Mutating a minibinder against a Paenibacillus HEPN domain-containing protein

Target sequence: MSPNTANLSLVKERELHADGDSLQSAKTRIWSELSRSHMNLAILLKDEGQLQPALILAHMAAKTKLKEIALHLRLDFPPDRMTYEDLIDRAREIALIDLETELFLNTLSYIAEPENMSLIKDMHAEHVEMILERVRALLEEMSWKAAPSMKESK

Starting binder sequence: MSAVERAVSRLLSVEEEDVLEELDELLREAFGPDSVQLSSDEEFREFLRFQKEVLRQLKENGASERKIRLSVRVFEATEDAFFYQAQ

Folding the sequences together gives this model.
């Protein structure tokens, strides 16, 4: 828990404090905070019985995480806009998510749409809780896969 | 009166079908014409606090699930605008 390893930390601090890396880290932190805030609010609203708002916020958290990673990795997108489908396609291309995760996120997107609220009325709170936990775990997994420390076997 | 308390008071007083327009106007008043500025860390954190507190106070004051849901939709749209400005 001590941050004071002079030799190695000095080299790492120079790499992390490069102007470009520092600016990217600040923007990534802001988007990471937004995604986490949405997830925390989703859990709060689920605990208060607000199941549909909770699902919408969980979907927003996942979408925001994808946007964060796209900005961090400087992924190319169509010039007009960056749609949810574009984010999912790019995430698949870089192996950030697999097909099962894509299907889950598409299902979540469908049930989170305001037009589909009547379909959600029959959902049990336990199912919403499981969905939220799945999203929370997914957010952590995507963060780890996108981190530059993918070669930390030593 | 804080921006949060003013927003909650107005959102509680309008009909559900008016929530989208009312909250969008409140966000423009508090954060500017395109809602949220990406380049200011402090303004972004104020947006997060605003969102959290508005939703909490709407629930605490008995706002319907529909009002809360519609409020969440406006916050999502604000984030999309914010993201496009960052590109």
């Amino acid at each position: 828990m001590s941050p004071n390893t002079a030799n190695l930390s000095l080299v790492k601090e120079r790499e992390l404090h490069a102007d470009g890396d520092s600016l990217q880290s600040a923007k990534t932190r802001i988007w990471s905070e937004l995604s986490r805030s949405h997830m925390n609010l989703a859990i709060l609203l689920k605990d208060e019985g607000q199941l549909q708002p909770a699902l919408i916020l969980a979907h927003m958290a996942a979408k925001t995480k994808l946007k964060e990673i796209a900005l961090h990795l400087r992924l190319d997108f169509p010039p007009d806009r960056m749609t949810y489908e574009d984010l999912i396609d790019r995430a698949r291309e870089i192996a950030l998510i697999d097909l099962e995760t894509e299907l889950f996120l598409n299902t979540l997107s469908y049930i989170a749409e305001p037009e589909n609220m009547s379909l959600i009325k029959d959902m049990h709170a336990e199912h919403v809780e499981m969905i939220l936990e799945r999203v929370r775990a997914l957010l952590e997994e995507m963060s780890w896969k996108a981190a530059p420390s993918m070669k930390e076997s030593k | 009166m804080s921006a949060v308390e003013r927003a909650v008071s107005r959102l509680l007083s309008v009909e559900e079908e008016d929530v989208l327009e009312e909250l969008d106007e409140l966000l423009r008043e508090a954060f500017g014409p395109d809602s949220v500025q990406l380049s200011s860390d402090e303004e972004f954190r104020e947006f997060l606090r605003f969102q959290k507190e508005v939703l909490r106070q709407l629930k605490e004051n008995g706002a319907s699930e529909r009002k809360i849901r519609l409020s969440v939709r406006v916050f999502e749209a604000t984030e999309d605008a914010f993201f496009y400005q960052a590109q």

The target is a HEPN domain-containing protein from Paenibacillus, and the 87-residue binder initially meets it through its third and fourth helices. The site is mostly helical. Target Ile30, Trp31 and Leu34 form one nonpolar patch, and Pro53, Ile56, Leu57 and Met60 form another. The target also presents His38 and the charged residues Arg29, Glu48, Lys63 and Lys67. All structures and effects on binding described here are computed, not measured. Each candidate is made from the running best, which at first is the starting design.

1. Binder Val72, which rests against target Ile56 and Leu57, goes to Arg, and Glu79, which touches target Leu34 and hydrogen-bonds to His38, goes to Asp. The pair is predicted to impair binding and is dropped. No reliable pose emerges. A bulky charge on a nonpolar patch or a shorter reach toward His38 could be responsible.

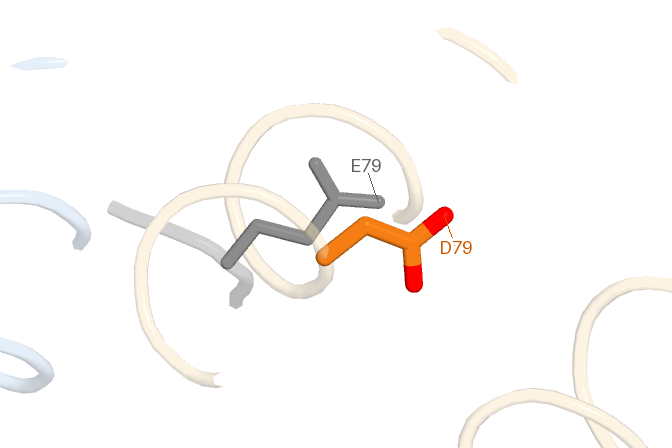
Glu79 to Asp, with the old binder overlaid on the new pose and no target residue near enough to draw; close-ups show old side chains gray, new ones orange and target residues blue. Here and below, any dashes link polar atoms that lie close in one sampled model; a bond that most other predictions lack is treated as absent in the text.

2. Binder Asp80 to Leu replaces a residue salt-bridged to target Lys63 and Lys67, while Phe82 to Tyr alters a ring lying against target Trp31. Predicted binding diminishes, and neither mutation is kept. The binder's placement is uncertain, but leucine cannot pair with the lysines, which is a plausible cause.

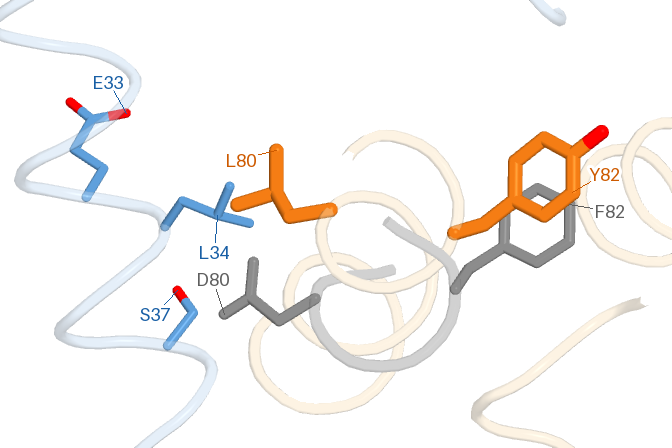
Asp80 to Leu and Phe82 to Tyr, old binder overlaid on the new pose, with target Glu33, Leu34 and Ser37.

3. The binder mutations are Phe44 to Asn and Phe83 to Pro. Phe44 contacts target Ile30 and Leu34, and Phe83 sits among target Trp31, Lys67, Leu71 and Met82. This candidate is predicted to impair binding and is set aside. It has no dependable pose. Lost nonpolar surface may contribute, as may proline's tendency to disrupt a helix.

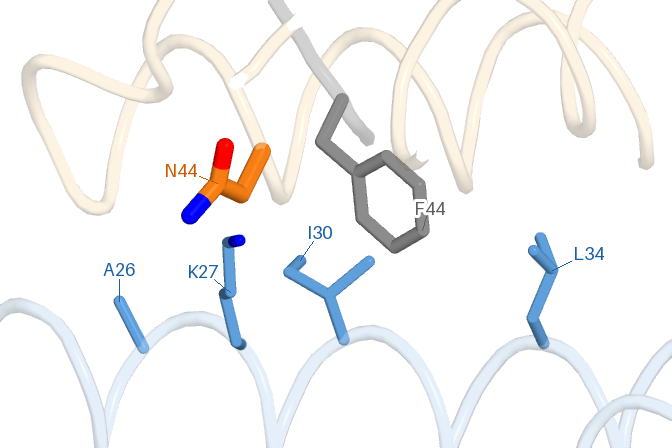
Phe44 to Asn, with target Ala26, Lys27, Ile30 and Leu34.

4. Binder Asp80, the partner of target Lys63 and Lys67, goes to Ala. This alone is predicted to diminish binding, so Asp80 stays. The modelled complex is poorly defined. Since alanine is small and suits a helix, the missing negative charge is a likelier cause than crowding or a damaged fold.

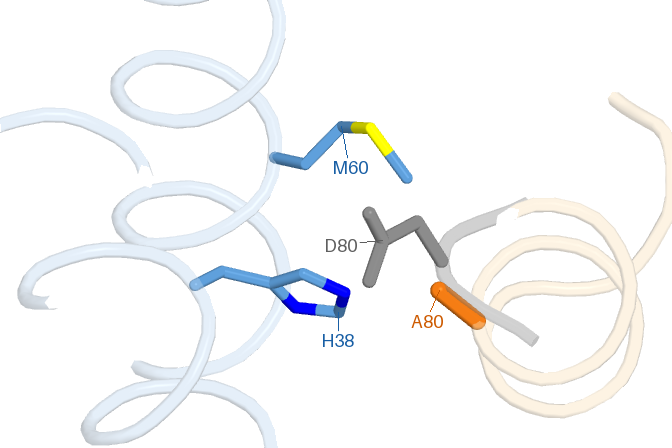
Asp80 to Ala, old binder overlaid on the new pose, with target His38 and Met60.

5. Binder Phe44 to Tyr adds a hydroxyl to the ring beside target Ile30 and Leu34, and Asp80 to Ala again removes the lysines' partner. Binding is predicted to be impaired, leaving the starting design as the running best. The new contacts cannot be trusted. Asp80 to Ala could account for the result alone, so little can be said about tyrosine.

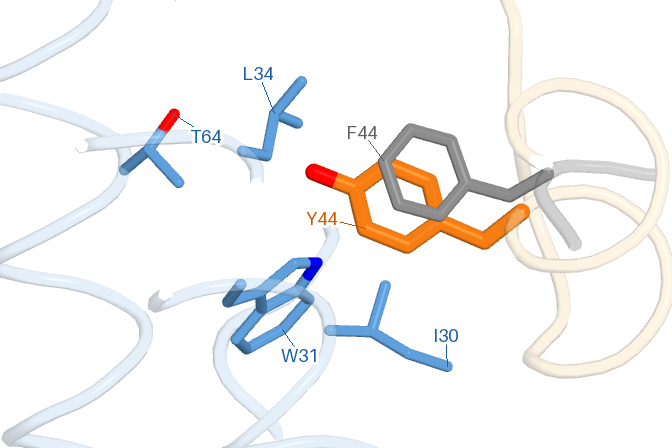
Phe44 to Tyr, old binder overlaid on the new pose, with target Ile30, Trp31, Leu34 and Thr64.

6. Binder Asp41 goes to Glu and Glu65 to Arg. Asp41 pairs with target Arg29 and touches Ile30; Glu65 lies against target Gln50 and Pro53 and hydrogen-bonds to the backbone of Leu51 and Gln52. The combination is predicted to diminish binding and is discarded. With no clear pose, the effects of the longer acid and the reversed charge remain unresolved.

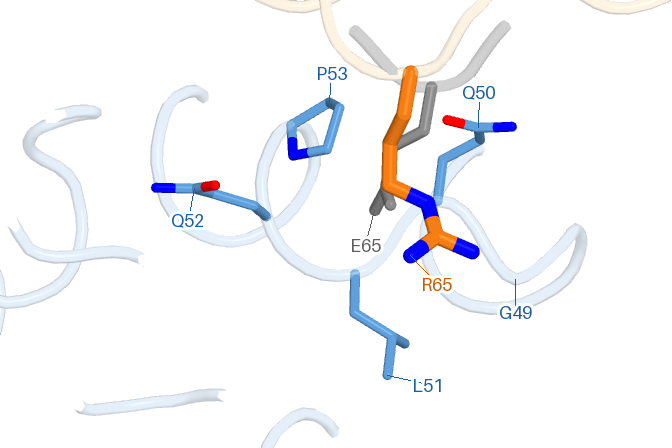
Glu65 to Arg, with target Gly49 through Pro53.

7. Binder Lys59, on the third helix and salt-bridged to target Glu48, goes to Arg. Predicted binding is essentially unchanged, and Lys59 stays. Arginine keeps the bridge and also reaches target Gln50, while the backbone of binder Ala86 gains a hydrogen bond to target Lys27. Either positive side chain appears to serve.

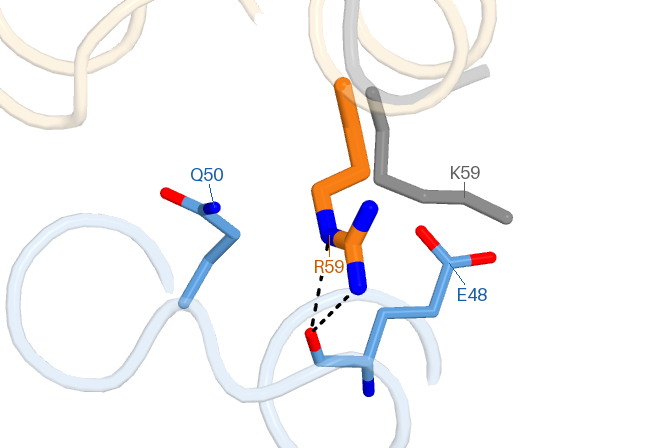
Lys59 to Arg, with target Glu48 and Gln50.

8. Binder Arg69, which contacts target Gln52, Pro53, Ile56 and Met117, goes to Glu, and Phe82, beside target Trp31, goes to Ala. Together they are predicted to boost binding greatly, and this becomes the running best. Glu69 still touches Ile56 and Met117, Ala82 has no consistent partner, and binder Asp41 loses its bridge to target Arg29. These contacts do not explain the gain. An acid may better suit the local charges, or removing the ring may let the helix settle, but neither mutation is tested alone.

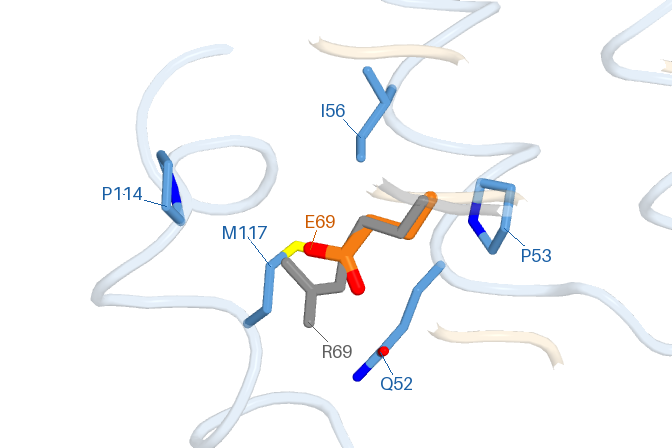
Arg69 to Glu, with target Gln52, Pro53, Ile56, Pro114 and Met117.

9. Binder Ile68, against target Gln50 and Pro53, goes to Leu. The swap leaves predicted binding about level and is not carried forward. Leucine keeps both partners, although binder Glu65 loses touch with Gln50. The position seems to accept either shape of this nonpolar side chain.

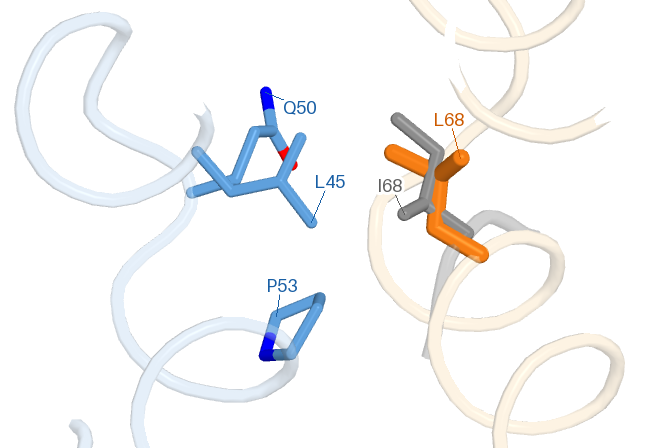
Ile68 to Leu, with target Leu45, Gln50 and Pro53.

10. Binder Gln51, on the third helix, goes to Ile; in the running best it hydrogen-bonds to target His38. The mutation is predicted to impair binding severely and is rejected. The binder cannot be placed reliably. Isoleucine's side chain cannot hydrogen-bond and branches close to the backbone, so either polarity or shape may matter.

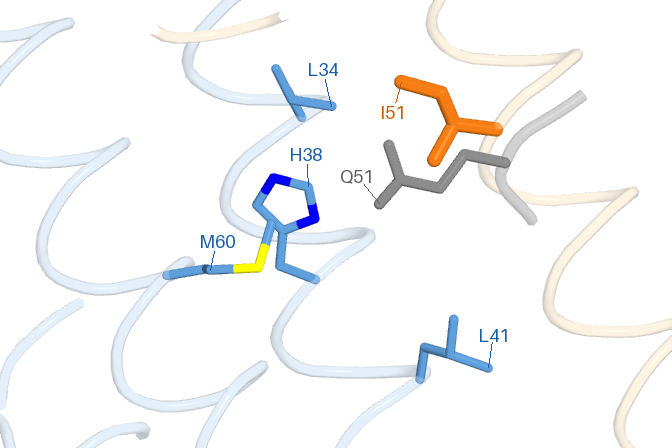
Gln51 to Ile, with target Leu34, His38, Leu41 and Met60.

11. Binder Leu48 goes to Met and Glu79 to His. Both old residues touch target Leu34, and Glu79 also hydrogen-bonds to target His38. Predicted binding diminishes sharply, so the running best stands. No convincing pose results. Disturbing the bond to His38 would fit both this and candidate 1, though each carries a second mutation.

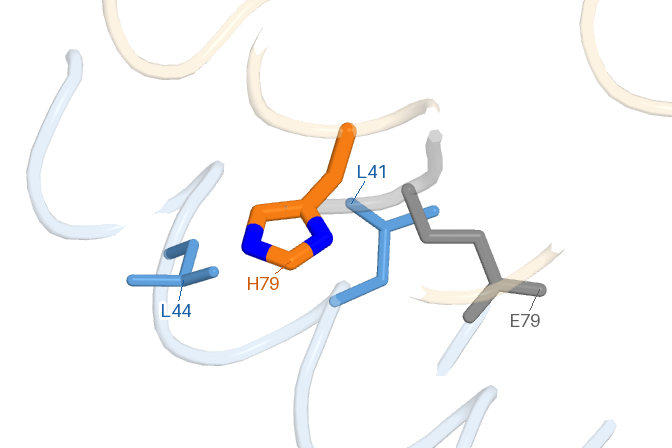
Glu79 to His, old binder overlaid on the new pose, with target Leu41 and Leu44.

12. Binder Val72, now against target Ile56, Leu57 and Met60, goes to Ile. This is predicted to improve binding and is carried forward. Ile72 keeps those partners and adds target Pro53, although binder Glu65 and Ile68 lose contact with target Gln50, and Glu65 its bond to the target's Leu51 backbone. The extra carbon probably fills the nonpolar patch better, without the charge that arginine brings in candidate 1.

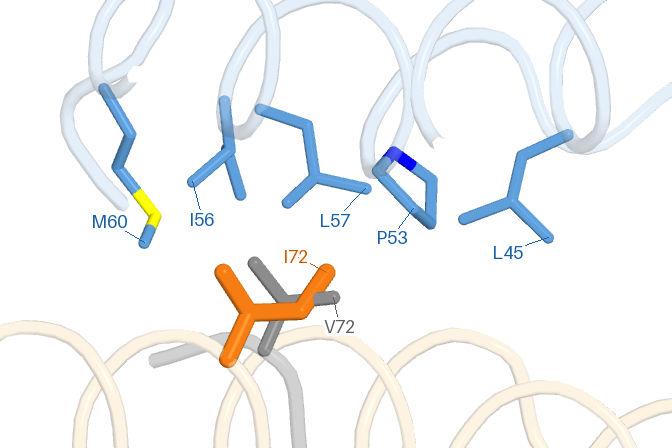
Val72 to Ile, with target Leu45, Pro53, Ile56, Leu57 and Met60.

13. Binder Glu65 to Thr and Ile68 to Arg change residues that both rest on target Pro53. They are predicted to diminish binding greatly and are dropped. Thr65 still touches Pro53, whereas Arg68 leaves it and hydrogen-bonds to target Gln50. That bond may be a poor exchange for nonpolar contact, or losing the acid at position 65 may be costly.

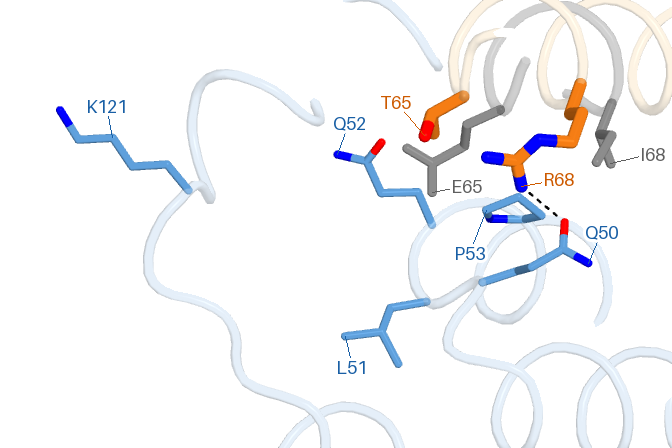
Glu65 to Thr and Ile68 to Arg, with target Gln50 through Pro53 and Lys121.

14. Binder Phe47, on the third helix with no lasting target contact, goes to Tyr. Predicted binding improves, giving a new running best. Tyr47 only grazes target Leu34, too little for the contacts to explain the gain.

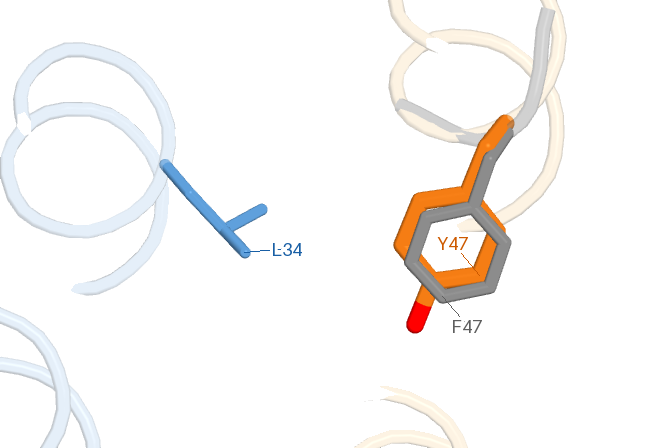
Phe47 to Tyr, with target Leu34.

15. Binder Ser40, a loop residue that brushes target Ile30, goes to Lys. Binder Glu76, which lies across target Met60 and pairs with Lys63, goes to Asp. The candidate is predicted to impair binding heavily and is not kept. The binder adopts a different pose, in which neither new residue holds a target contact. Aspartate may be too short to both cover Met60 and reach Lys63, though Lys40 could also contribute.

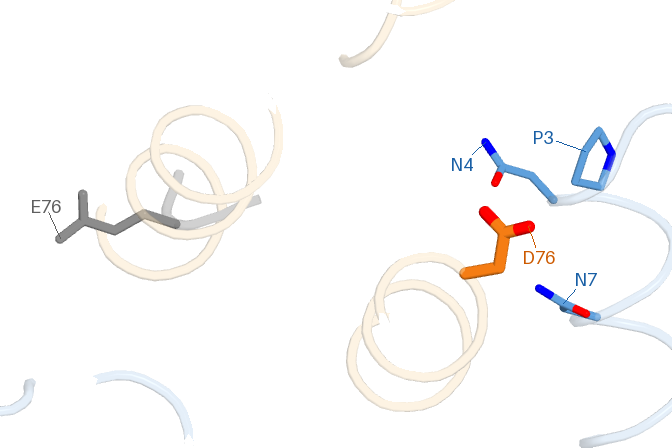
Glu76 to Asp, old binder overlaid on the new pose, with target Pro3, Asn4 and Asn7.

16. Binder Phe44 goes to Val and Tyr84 to Glu. Phe44 contacts target Ile30, Glu33 and Leu34; Tyr84 contacts target Arg81 and Met82 and hydrogen-bonds to the latter's backbone. The pair is predicted to boost binding, and both join the running best. Val44 retains only Ile30, and Glu84 just skims the target's Asp80. Binder Leu38 and Tyr47 now settle against Leu34 as binder Glu79 leaves it, and binder Leu48 reaches Glu33. The smaller valine may let its neighbours close in, or Glu84 may favor the positive charge of Arg81; their shares cannot be separated.

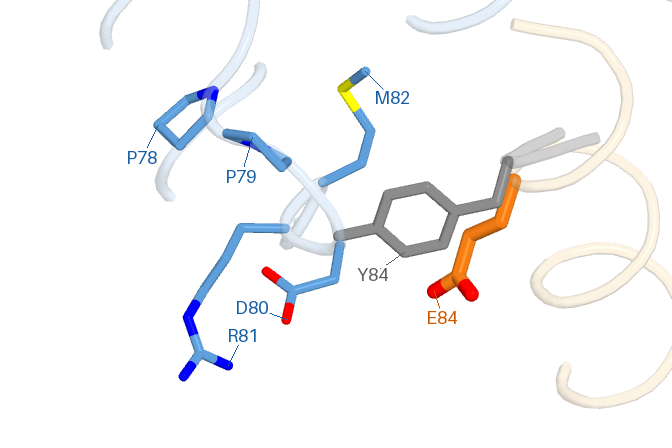
Tyr84 to Glu, with target Pro78 through Met82.

17. Binder Asp41, again salt-bridged to target Arg29 in the running best, goes to Ala, and Leu55, in marginal contact with target Leu41, goes to Phe. Binding is predicted to diminish steeply, and both are discarded. Phe55 sits against Leu41 and binder Glu65 regains its bond to the target's Leu51 backbone. However, Ala41 only brushes target Ile30, and binder Leu38 leaves target Leu34. Losing the bridge may loosen this end of the interface, or the larger ring may shift the helix.

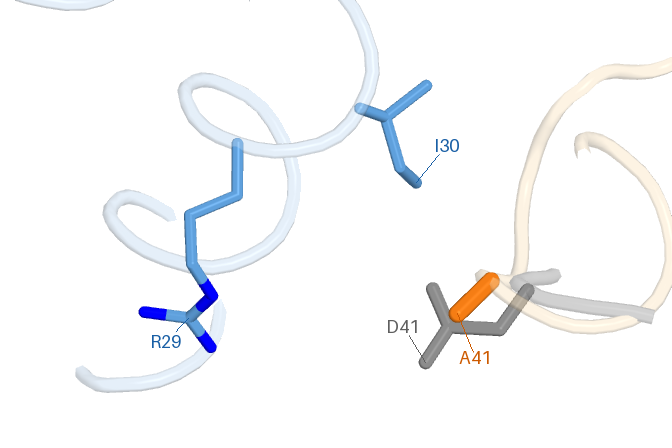
Asp41 to Ala, with target Arg29 and Ile30.

18. Binder Arg73 goes to Glu and Asp80 to Met. Arg73 touches target Ile56, hydrogen-bonds to the Ala112 backbone and pairs with Glu113; Asp80 bridges target Lys63 and Lys67. These mutations are predicted to impair binding greatly and are not adopted. Glu73 has no stable partner, and Met80 merely leans on Lys67. Lost charge pairing is the likely cause, possibly compounded by repulsion between Glu73 and Glu113.

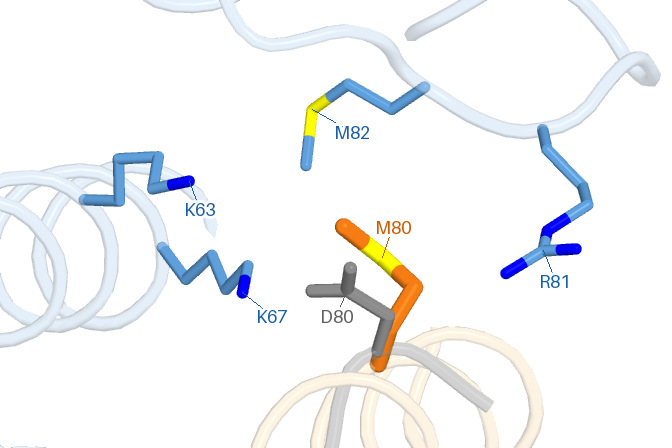
Asp80 to Met, with target Lys63, Lys67, Arg81 and Met82.

The overall best is candidate 16, which is predicted to bind far better than the starting design. It carries Phe44 to Val, Phe47 to Tyr, Arg69 to Glu, Val72 to Ile, Phe82 to Ala and Tyr84 to Glu.

Final binder sequence: MSAVERAVSRLLSVEEEDVLEELDELLREAFGPDSVQLSSDEEVREYLRFQKEVLRQLKENGASERKIELSIRVFEATEDAAFEQAQ

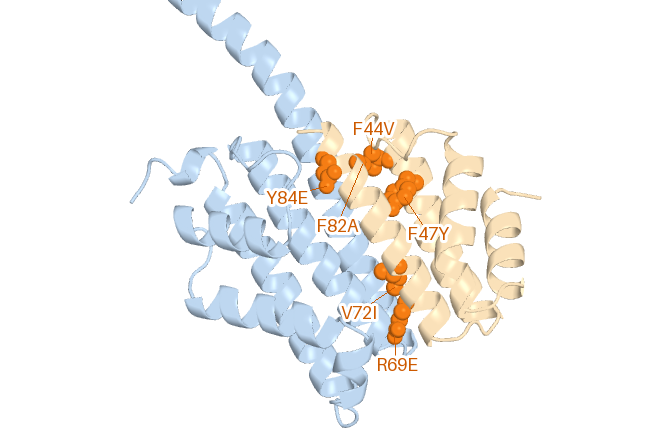
The final complex, with the target pale blue, the binder pale orange and side chains that differ from the start as orange spheres.

The predictions favor a binder whose fourth helix matches both the target's nonpolar surface and its charges. Single mutations support Ile72 against target Pro53, Ile56, Leu57 and Met60, and Asp80 facing target Lys63 and Lys67. Paired mutations suggest, less firmly, keeping Arg73 for target Glu113, the long acids Glu76 and Glu79 for target Lys63 and His38, and Glu65 beside target Pro53. Binder position 68 accepts Ile or Leu, and Phe83 supplies a ring near target Trp31 and Leu71.

On the binder's third helix, the predictions favor polar Gln51 near target His38 and Leu41, Tyr47 and Leu48 by target Leu34, and probably Asp41 opposite target Arg29. Either Lys or Arg serves at position 59, beside target Glu48. Larger side chains are not always preferred: Val44 with Glu84, and Glu69 with Ala82, are favored as pairs even though they remove aromatic rings. The predictions argue against removing or shortening the binder's acids that face the target's lysines and His38, putting arginine at nonpolar positions 68 and 72, and replacing Gln51 with a branched nonpolar residue.